Design review of a minibinder for a Variovorax GAF domain protein

The target is a GAF domain-containing protein from Variovorax.

Target sequence: MTSVRILNTFSQILKTQGLSGGLAFLNDGVPHRYTAINRYAGLIMKSVCLHDALGKRRPPFLTAIPLDQSLAQFIKPGIPFRTDDSSKDPRIVGRAYEGFLISYHGTALVAPSGHLWGVLCHFDFTPVPLSDRDFELLESVAPVVAAFAVDPHG

Starting binder sequence: MSEREEREFIRRGLRFFALNMKGDTEEEFEAKVQAMAEVSDPGDPESIEFYRGLREAWKAVRQ

Predicted structure:
Amino acid sequence: MTSVRILNTFSQILKTQGLSGGLAFLNDGVPHRYTAINRYAGLIMKSVCLHDALGKRRPPFLTAIPLDQSLAQFIKPGIPFRTDDSSKDPRIVGRAYEGFLISYHGTALVAPSGHLWGVLCHFDFTPVPLSDRDFELLESVAPVVAAFAVDPHG
Amino acid sequence: MSEREEREFIRRGLRFFALNMKGDTEEEFEAKVQAMAEVSDPGDPESIEFYRGLREAWKAVRQ
């Protein structure tokens, strides 16, 4: 299976099942409970789509997160942020968000205009690793996700 | 996950936000909560209850 074949499959899933189907596809191959799309809304990260491997409703505390309390604050175009365990990560230890969101692997969603629109991530409230291959898939689909999220008709 | 476990999970998230805002002034806190509420679903009972609980938890963690 080639990366072009996976991208074509993923694009078709977006067309037929929307962002929910796309996130479910990405989550199926990883150990994380959550796969998510959040967008910047001023200084708030707003939940656009959340896949929960357990099929539960989105907790209210994931709907809108102040950017300074979100690991997305470290993500820029071309600069992902990854941690298997935030409680042991020196970039995070001693910061306010320590000890709740534990595993996070996220990459930028850059709109076709070039602006930083949001983030695409896998996360969990327990320590969970993500392989480089699985993260590369997340990075590979990010442009397709961004284009779809900004203009789902197009 | 049981209903009890879900309620406890939501309480942990609520406390997480309250503790992260412990150092904010009341003006800063209210500005953040207003911004969070504006991007949430208006009229959703769970969102309304979450922000009510967050205000109470924030007052409790300040000394």

All structures and binding outcomes here are computed predictions, not laboratory measurements.

1. The binder substitutions N20->W/K32->N/M36->H/V39->Q rank far lower than the starting design, which remains the baseline. Originally, N20 on helix 1 hydrogen-bonds to the backbone of target A96 and Y97. On helix 2, K32 forms a salt bridge with target D68, M36 covers target A64 and P66, and V39 meets target I44 and K46. The variant cannot be placed reliably on the target, and no single substitution can be blamed.

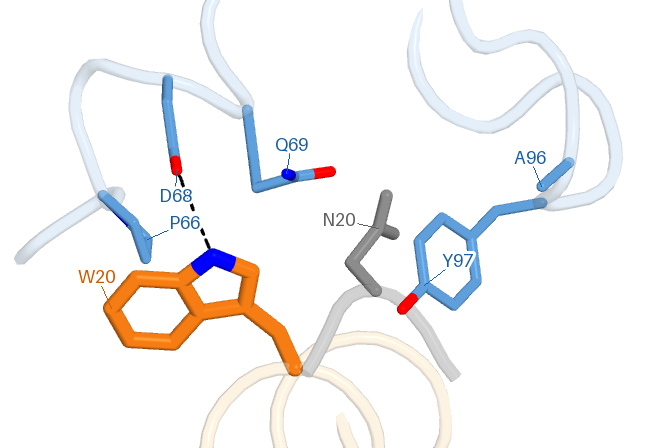
N20->W near target Q69, A96 and Y97, with the old side chain gray, the new one orange and target residues blue. Here and below, any dashes link polar atoms that lie close in one sampled model; the text follows the consensus of the predictions, so the two can differ.

2. F17->Y comes out ahead in the prediction and becomes the baseline. This helix 1 ring still lies against target F61, I65 and P66, though it leaves Q69. The added hydroxyl hydrogen-bonds to the backbone of target F61, which probably helps by satisfying a polar group within an otherwise nonpolar patch.

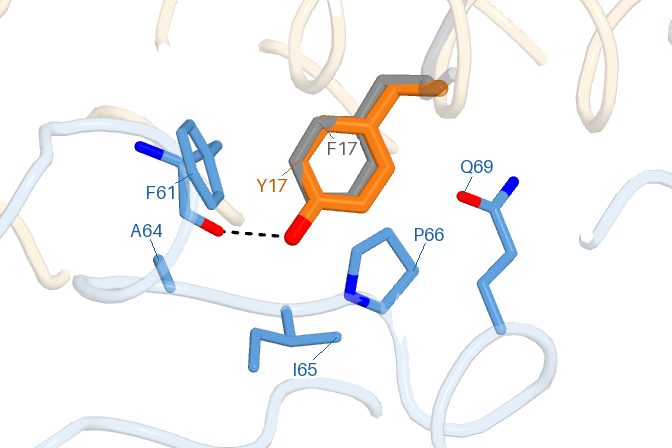
F17->Y beside target F61, I65, P66 and Q69.

3. With N20->Y, computed binding goes down, so N20 stays. Tyrosine still touches target Q69 and A96 but lacks asparagine's hydrogen bond to the A96 backbone. The salt bridge from binder K32 to target D68 also disappears. The larger ring apparently cannot make up for these polar interactions.

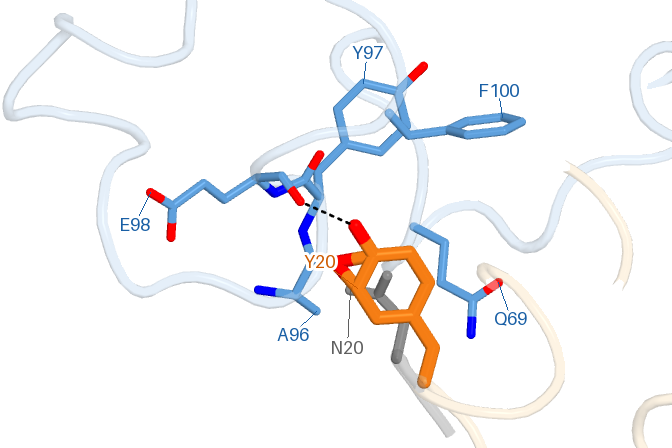
N20->Y near target Q69, A96 and Y97.

4. F9->N weakens predicted binding and is dropped. From helix 1, phenylalanine spans target P59, F61 and F125, whereas asparagine reaches only F61. Binder I10 also loses target P60. A short polar side chain seems a poor match for this cluster of nonpolar rings.

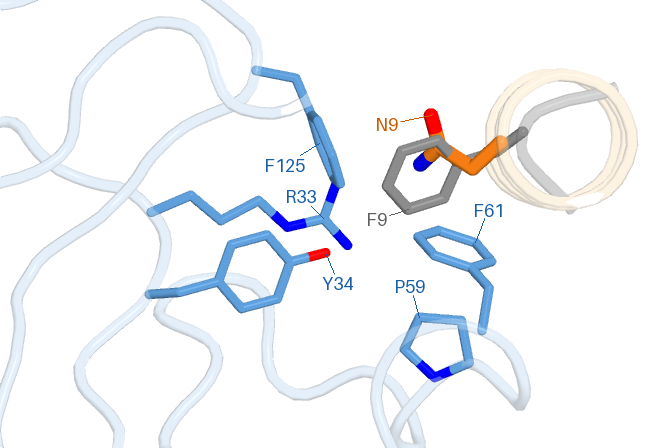
F9->N beside target P59, F61 and F125.

5. G13->S is predicted to destabilize the complex greatly, and the baseline holds. Glycine on helix 1 only grazes target F61 and F100. Serine presses against both, while binder F9, I10 and M21 lose target P59, P60 and Q69, respectively. Its hydroxyl may be too polar or too bulky for this spot, disturbing the fit along the helix.

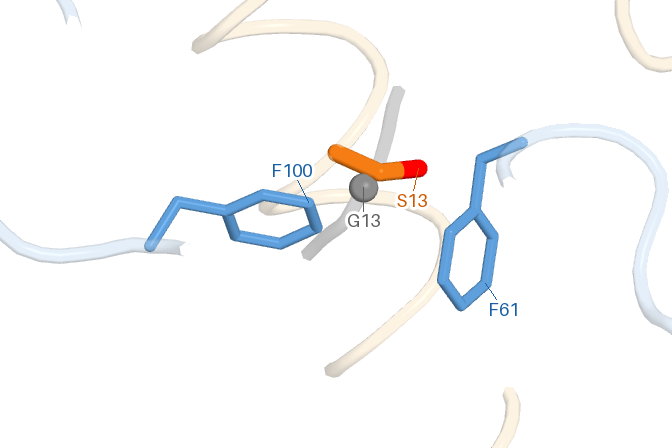
G13->S with target F61 and F100.

6. F9->W/F16->H/M36->L/S40->H falls far behind in the prediction and is not kept. In the baseline, F9 meets target P59, F61 and F125, F16 meets target Y97 and F100, M36 rests on target P66, and loop residue S40 skims target T63 and A64. The variant has no dependable modelled arrangement, so its contacts cannot explain the loss.

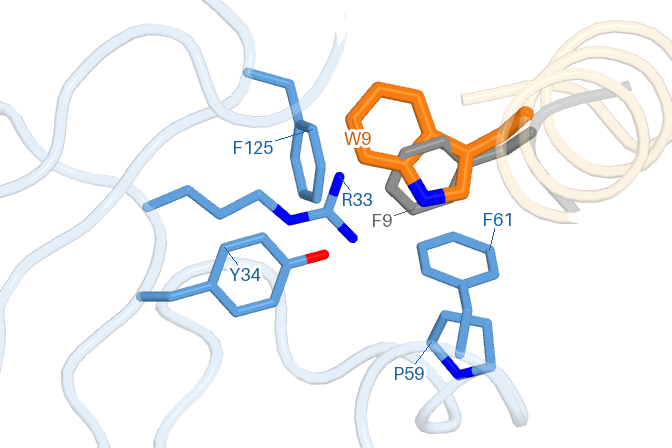
F9->W near target P59, F61 and F125.

7. For F9->V/G13->W/Y17->M/N20->V, predicted binding is much weaker, leaving the baseline unchanged. Binder W13 gains a footing on target F61, I65 and F100, but V9 loses target P59 and F125, and V20 loses target A96. M17 trades the hydrogen bond to target F61 for one from its own backbone to target Q69. The new bulk may not repay the losses on either side, though the effects are not separated.

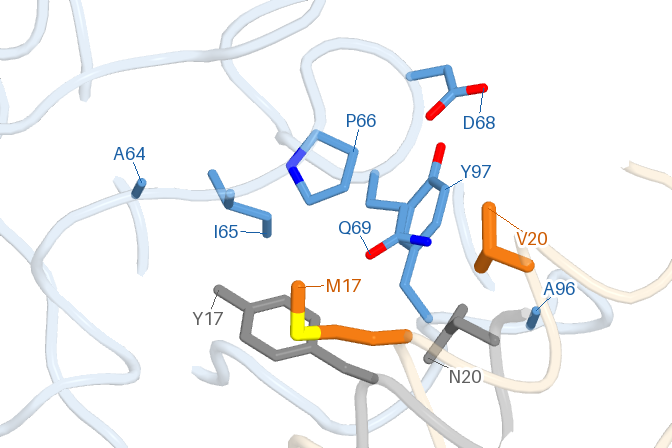
Y17->M/N20->V near target I65, P66, Q69 and A96.

8. Y17->M alone ranks about level with the baseline, which keeps Y17. Methionine lies against target F61 and I65, and its backbone hydrogen-bonds to target Q69, while binder M36 gains target I44 and I65. These contacts plausibly offset the lost tyrosine hydrogen bond. This substitution by itself therefore does not account for step 7.

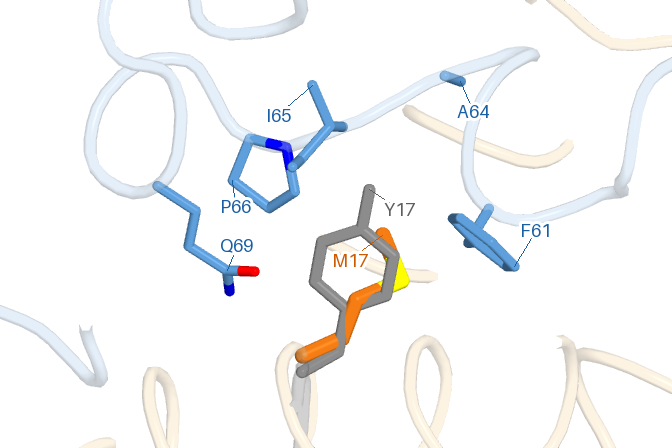
Y17->M beside target F61, I65, P66 and Q69.

9. After L14->A, computed binding goes up, and this design becomes the baseline. Neither side chain at this helix 1 position makes lasting contact with the target. Elsewhere, binder F9 regains target F100 and binder D44 pairs with target R57, while binder M21, A35 and V39 lose contacts. The benefit is presumably indirect, perhaps through how the helices settle together, but the contacts leave the cause open.

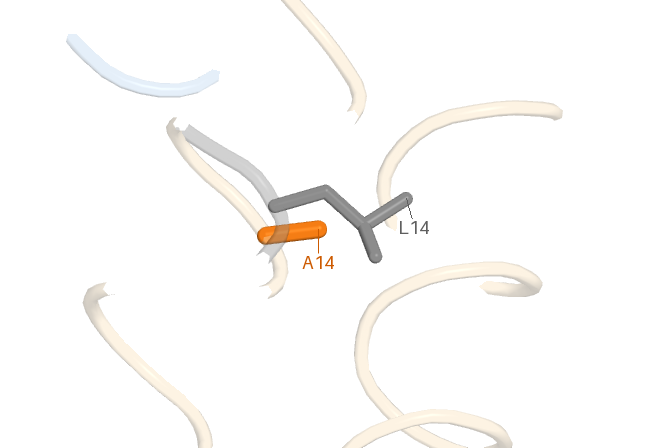
L14->A, with no target residue close enough to draw.

10. E6->F/F9->W/F16->H/Y17->M ranks higher, and the whole set is carried forward. On helix 1, E6 has no steady partner, but F6 lies along target R57, R58 and P59. W9 keeps target P59, F61 and F125 while losing F100. H16 leaves target Y97, retains F100 and hydrogen-bonds to the E98 backbone. M17 gives up target F61, holds I65 and P66, and bonds through its backbone to Q69. Binder E3 replaces D44 in pairing with target R57. The added aromatic surface and the histidine hydrogen bond are plausible contributors, but neither is isolated. F9->W/F16->H also appears in step 6, so a low-ranking combination need not rule out its parts.

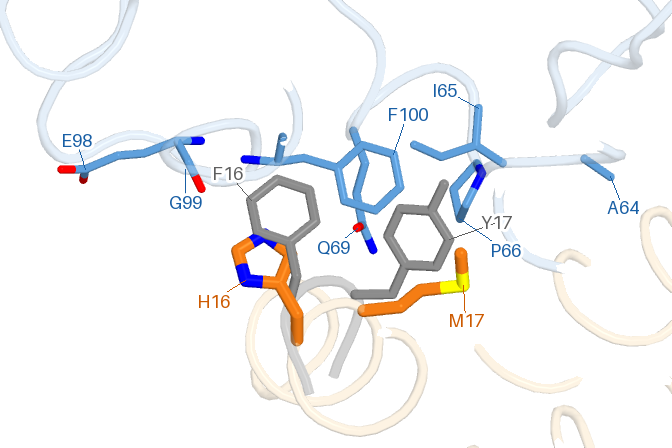
Y17->M/F16->H near target I65, P66, Q69, E98 and F100.

11. S40->Q leaves predicted binding essentially unchanged and is not adopted. Serine in this binder loop only brushes target T63. The longer glutamine reaches target P60 and T63 and hydrogen-bonds to the P60 backbone. The cost of ordering and desolvating a flexible side chain may cancel that gain.

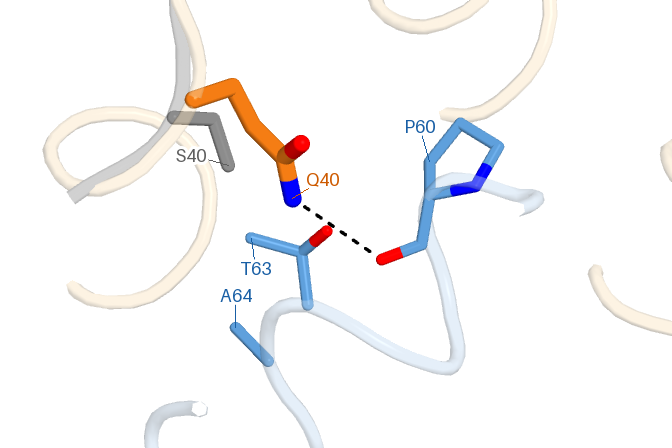
S40->Q beside target P60, T63 and A64.

12. E5->Q/R12->A/M17->Q/E46->D comes out about even in the prediction, so the baseline stands. Binder positions 5 and 12 have little or no target contact before or after. Q17 keeps its backbone hydrogen bond to target Q69 but rests on that residue instead of I65 and P66. On helix 3, D46 preserves the salt bridge to target R57 and adds contact with P60. Retaining the polar links may explain the tolerance, although opposing effects could also cancel.

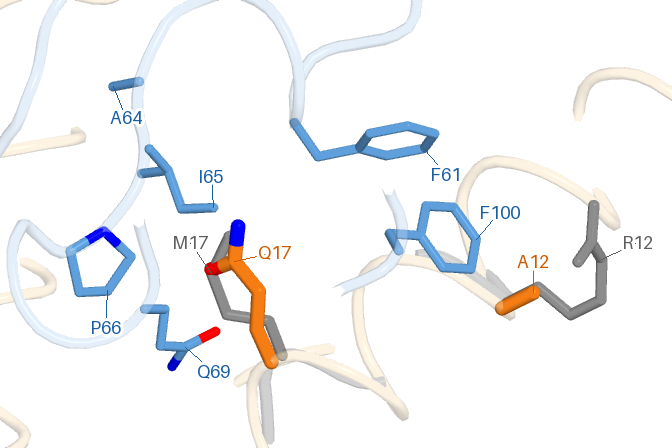
M17->Q/R12->A near target I65, P66, Q69 and F100.

13. K32->Q sends computed binding sharply down, and lysine is retained. It lies across target L43 and P66 and forms a salt bridge with D68, whereas glutamine makes only glancing contact with target I44 and P66. Binder M36 also loses target I65. Binder N20 and K22 gain contacts, and binder D24 no longer sits near the like charge of target D68, but these changes do not compensate. Both lysine's charge and its long aliphatic stem probably matter.

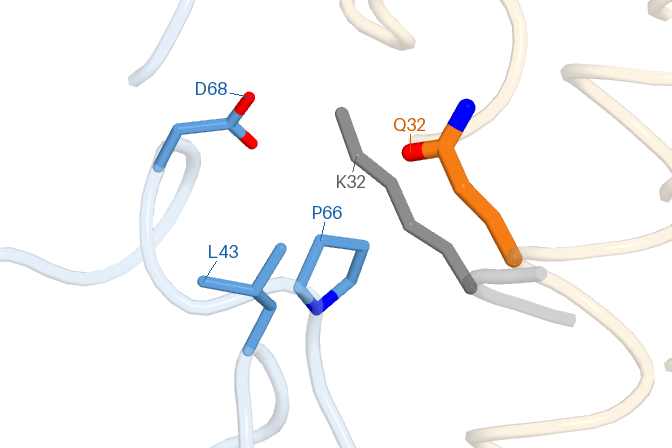
K32->Q with target L43, P66 and D68.

14. With I10->V, the ranking hardly moves, and I10 stays. Isoleucine on helix 1 sits against target P60, and valine touches both P59 and P60. Either branched nonpolar side chain appears adequate for these prolines.

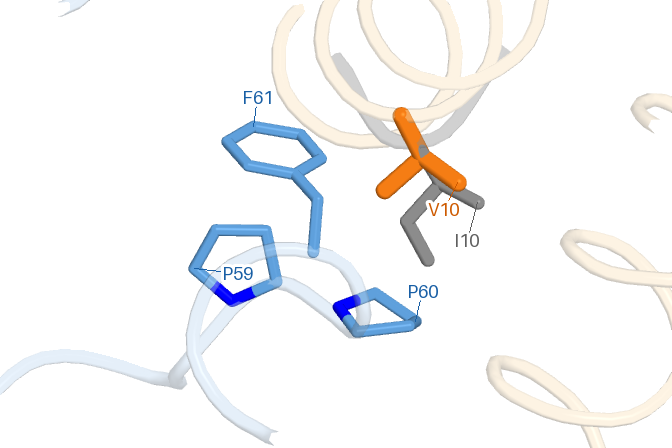
I10->V beside target P59, P60 and F61.

15. G13->A is predicted neither to stabilize nor to destabilize the complex appreciably, and glycine remains. The methyl group turns a marginal contact with target F61 into a firmer one, while binder K32 loses target P66. The contrast with step 5 suggests that a small nonpolar group fits more easily than a hydroxyl, although the baselines differ.

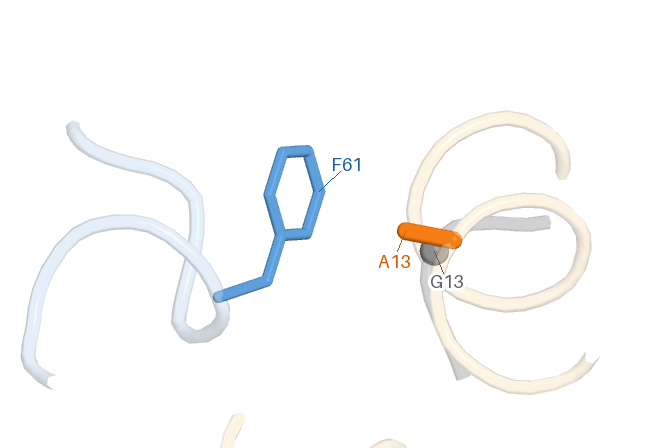
G13->A next to target F61.

16. W58->Y gives about the same computed binding and is not carried forward. Neither ring at this helix 3 position has a steady target partner, consistent with a conservative change outside the interface.

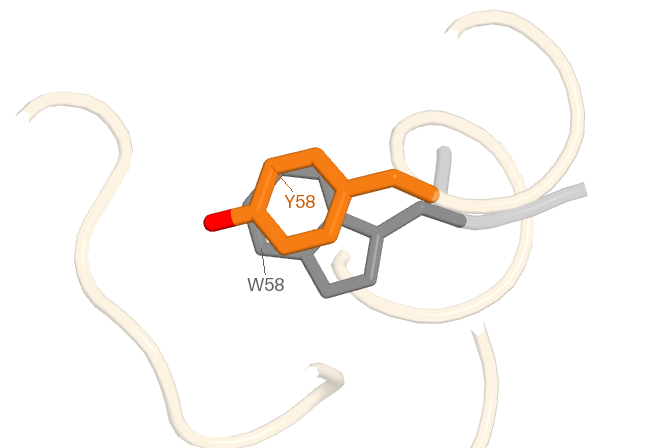
W58->Y, with no target residue near enough to show.

17. M17->R/A31->L/K32->G/S47->K ranks far below the baseline and is discarded. Beforehand, binder M17 and K32 engage the target around P66, D68 and Q69, while A31 on helix 2 and S47 on helix 3 lightly touch target L43 and P60, respectively. No trustworthy placement emerges for the variant. Step 13 makes the loss of K32 a likely contributor, but the other substitutions may add to it.

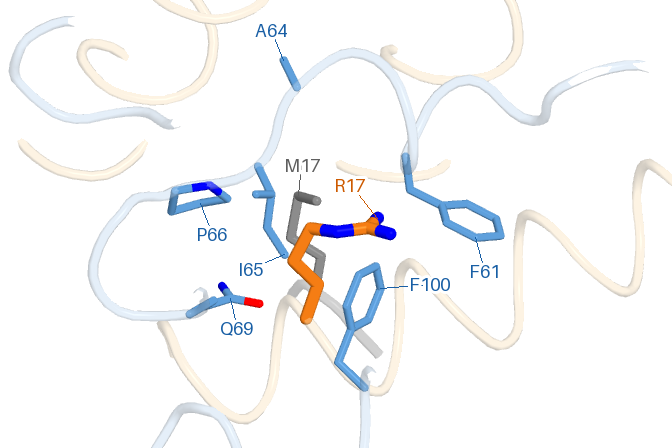
M17->R, with the variant laid onto the earlier design's pose, near target F61, I65, P66 and Q69.

The best design overall comes from step 10 and differs from the start by E6->F/F9->W/L14->A/F16->H/F17->M. It ranks far higher than the starting design, and its interface is predicted with confidence.

Final binder sequence: MSEREFREWIRRGARHMALNMKGDTEEEFEAKVQAMAEVSDPGDPESIEFYRGLREAWKAVRQ

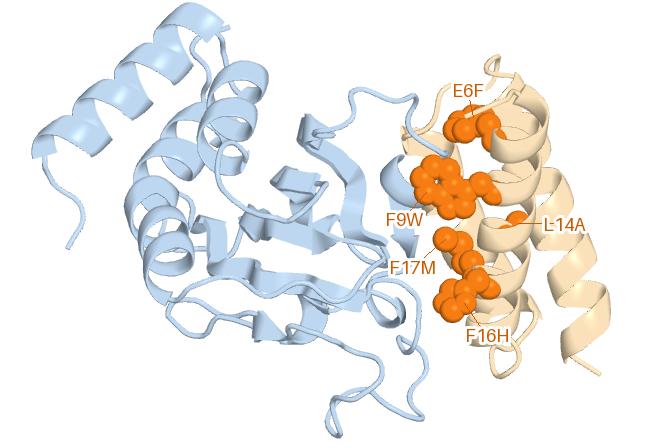
The final complex, with the target pale blue, the binder pale orange and side chains that differ from the start as orange spheres.

The predictions favor a binder whose helix 1 lays nonpolar side chains over target P59, P60, F61 and F125. That means an aromatic ring at binder position 9, isoleucine or valine at 10, and glycine or alanine at 13, supported by F50 from helix 3. Binder position 17 does well with tyrosine or methionine, each combining contact at target I65 with a nearby hydrogen bond, and N20 suits the backbone of target A96. Alanine is preferred to leucine at binder position 14, while F6 and H16 are supported only as part of a group.

On helix 2, the predictions favor K32 facing target D68, in an interface where binder M36 covers target I44 and A64 through P66. Acidic binder residues 3 and 46 pair with target R57. The changes predicted to weaken binding, and so best avoided, are removing lysine at binder position 32, a short polar residue at 9, serine at 13 and a bulky ring at 20.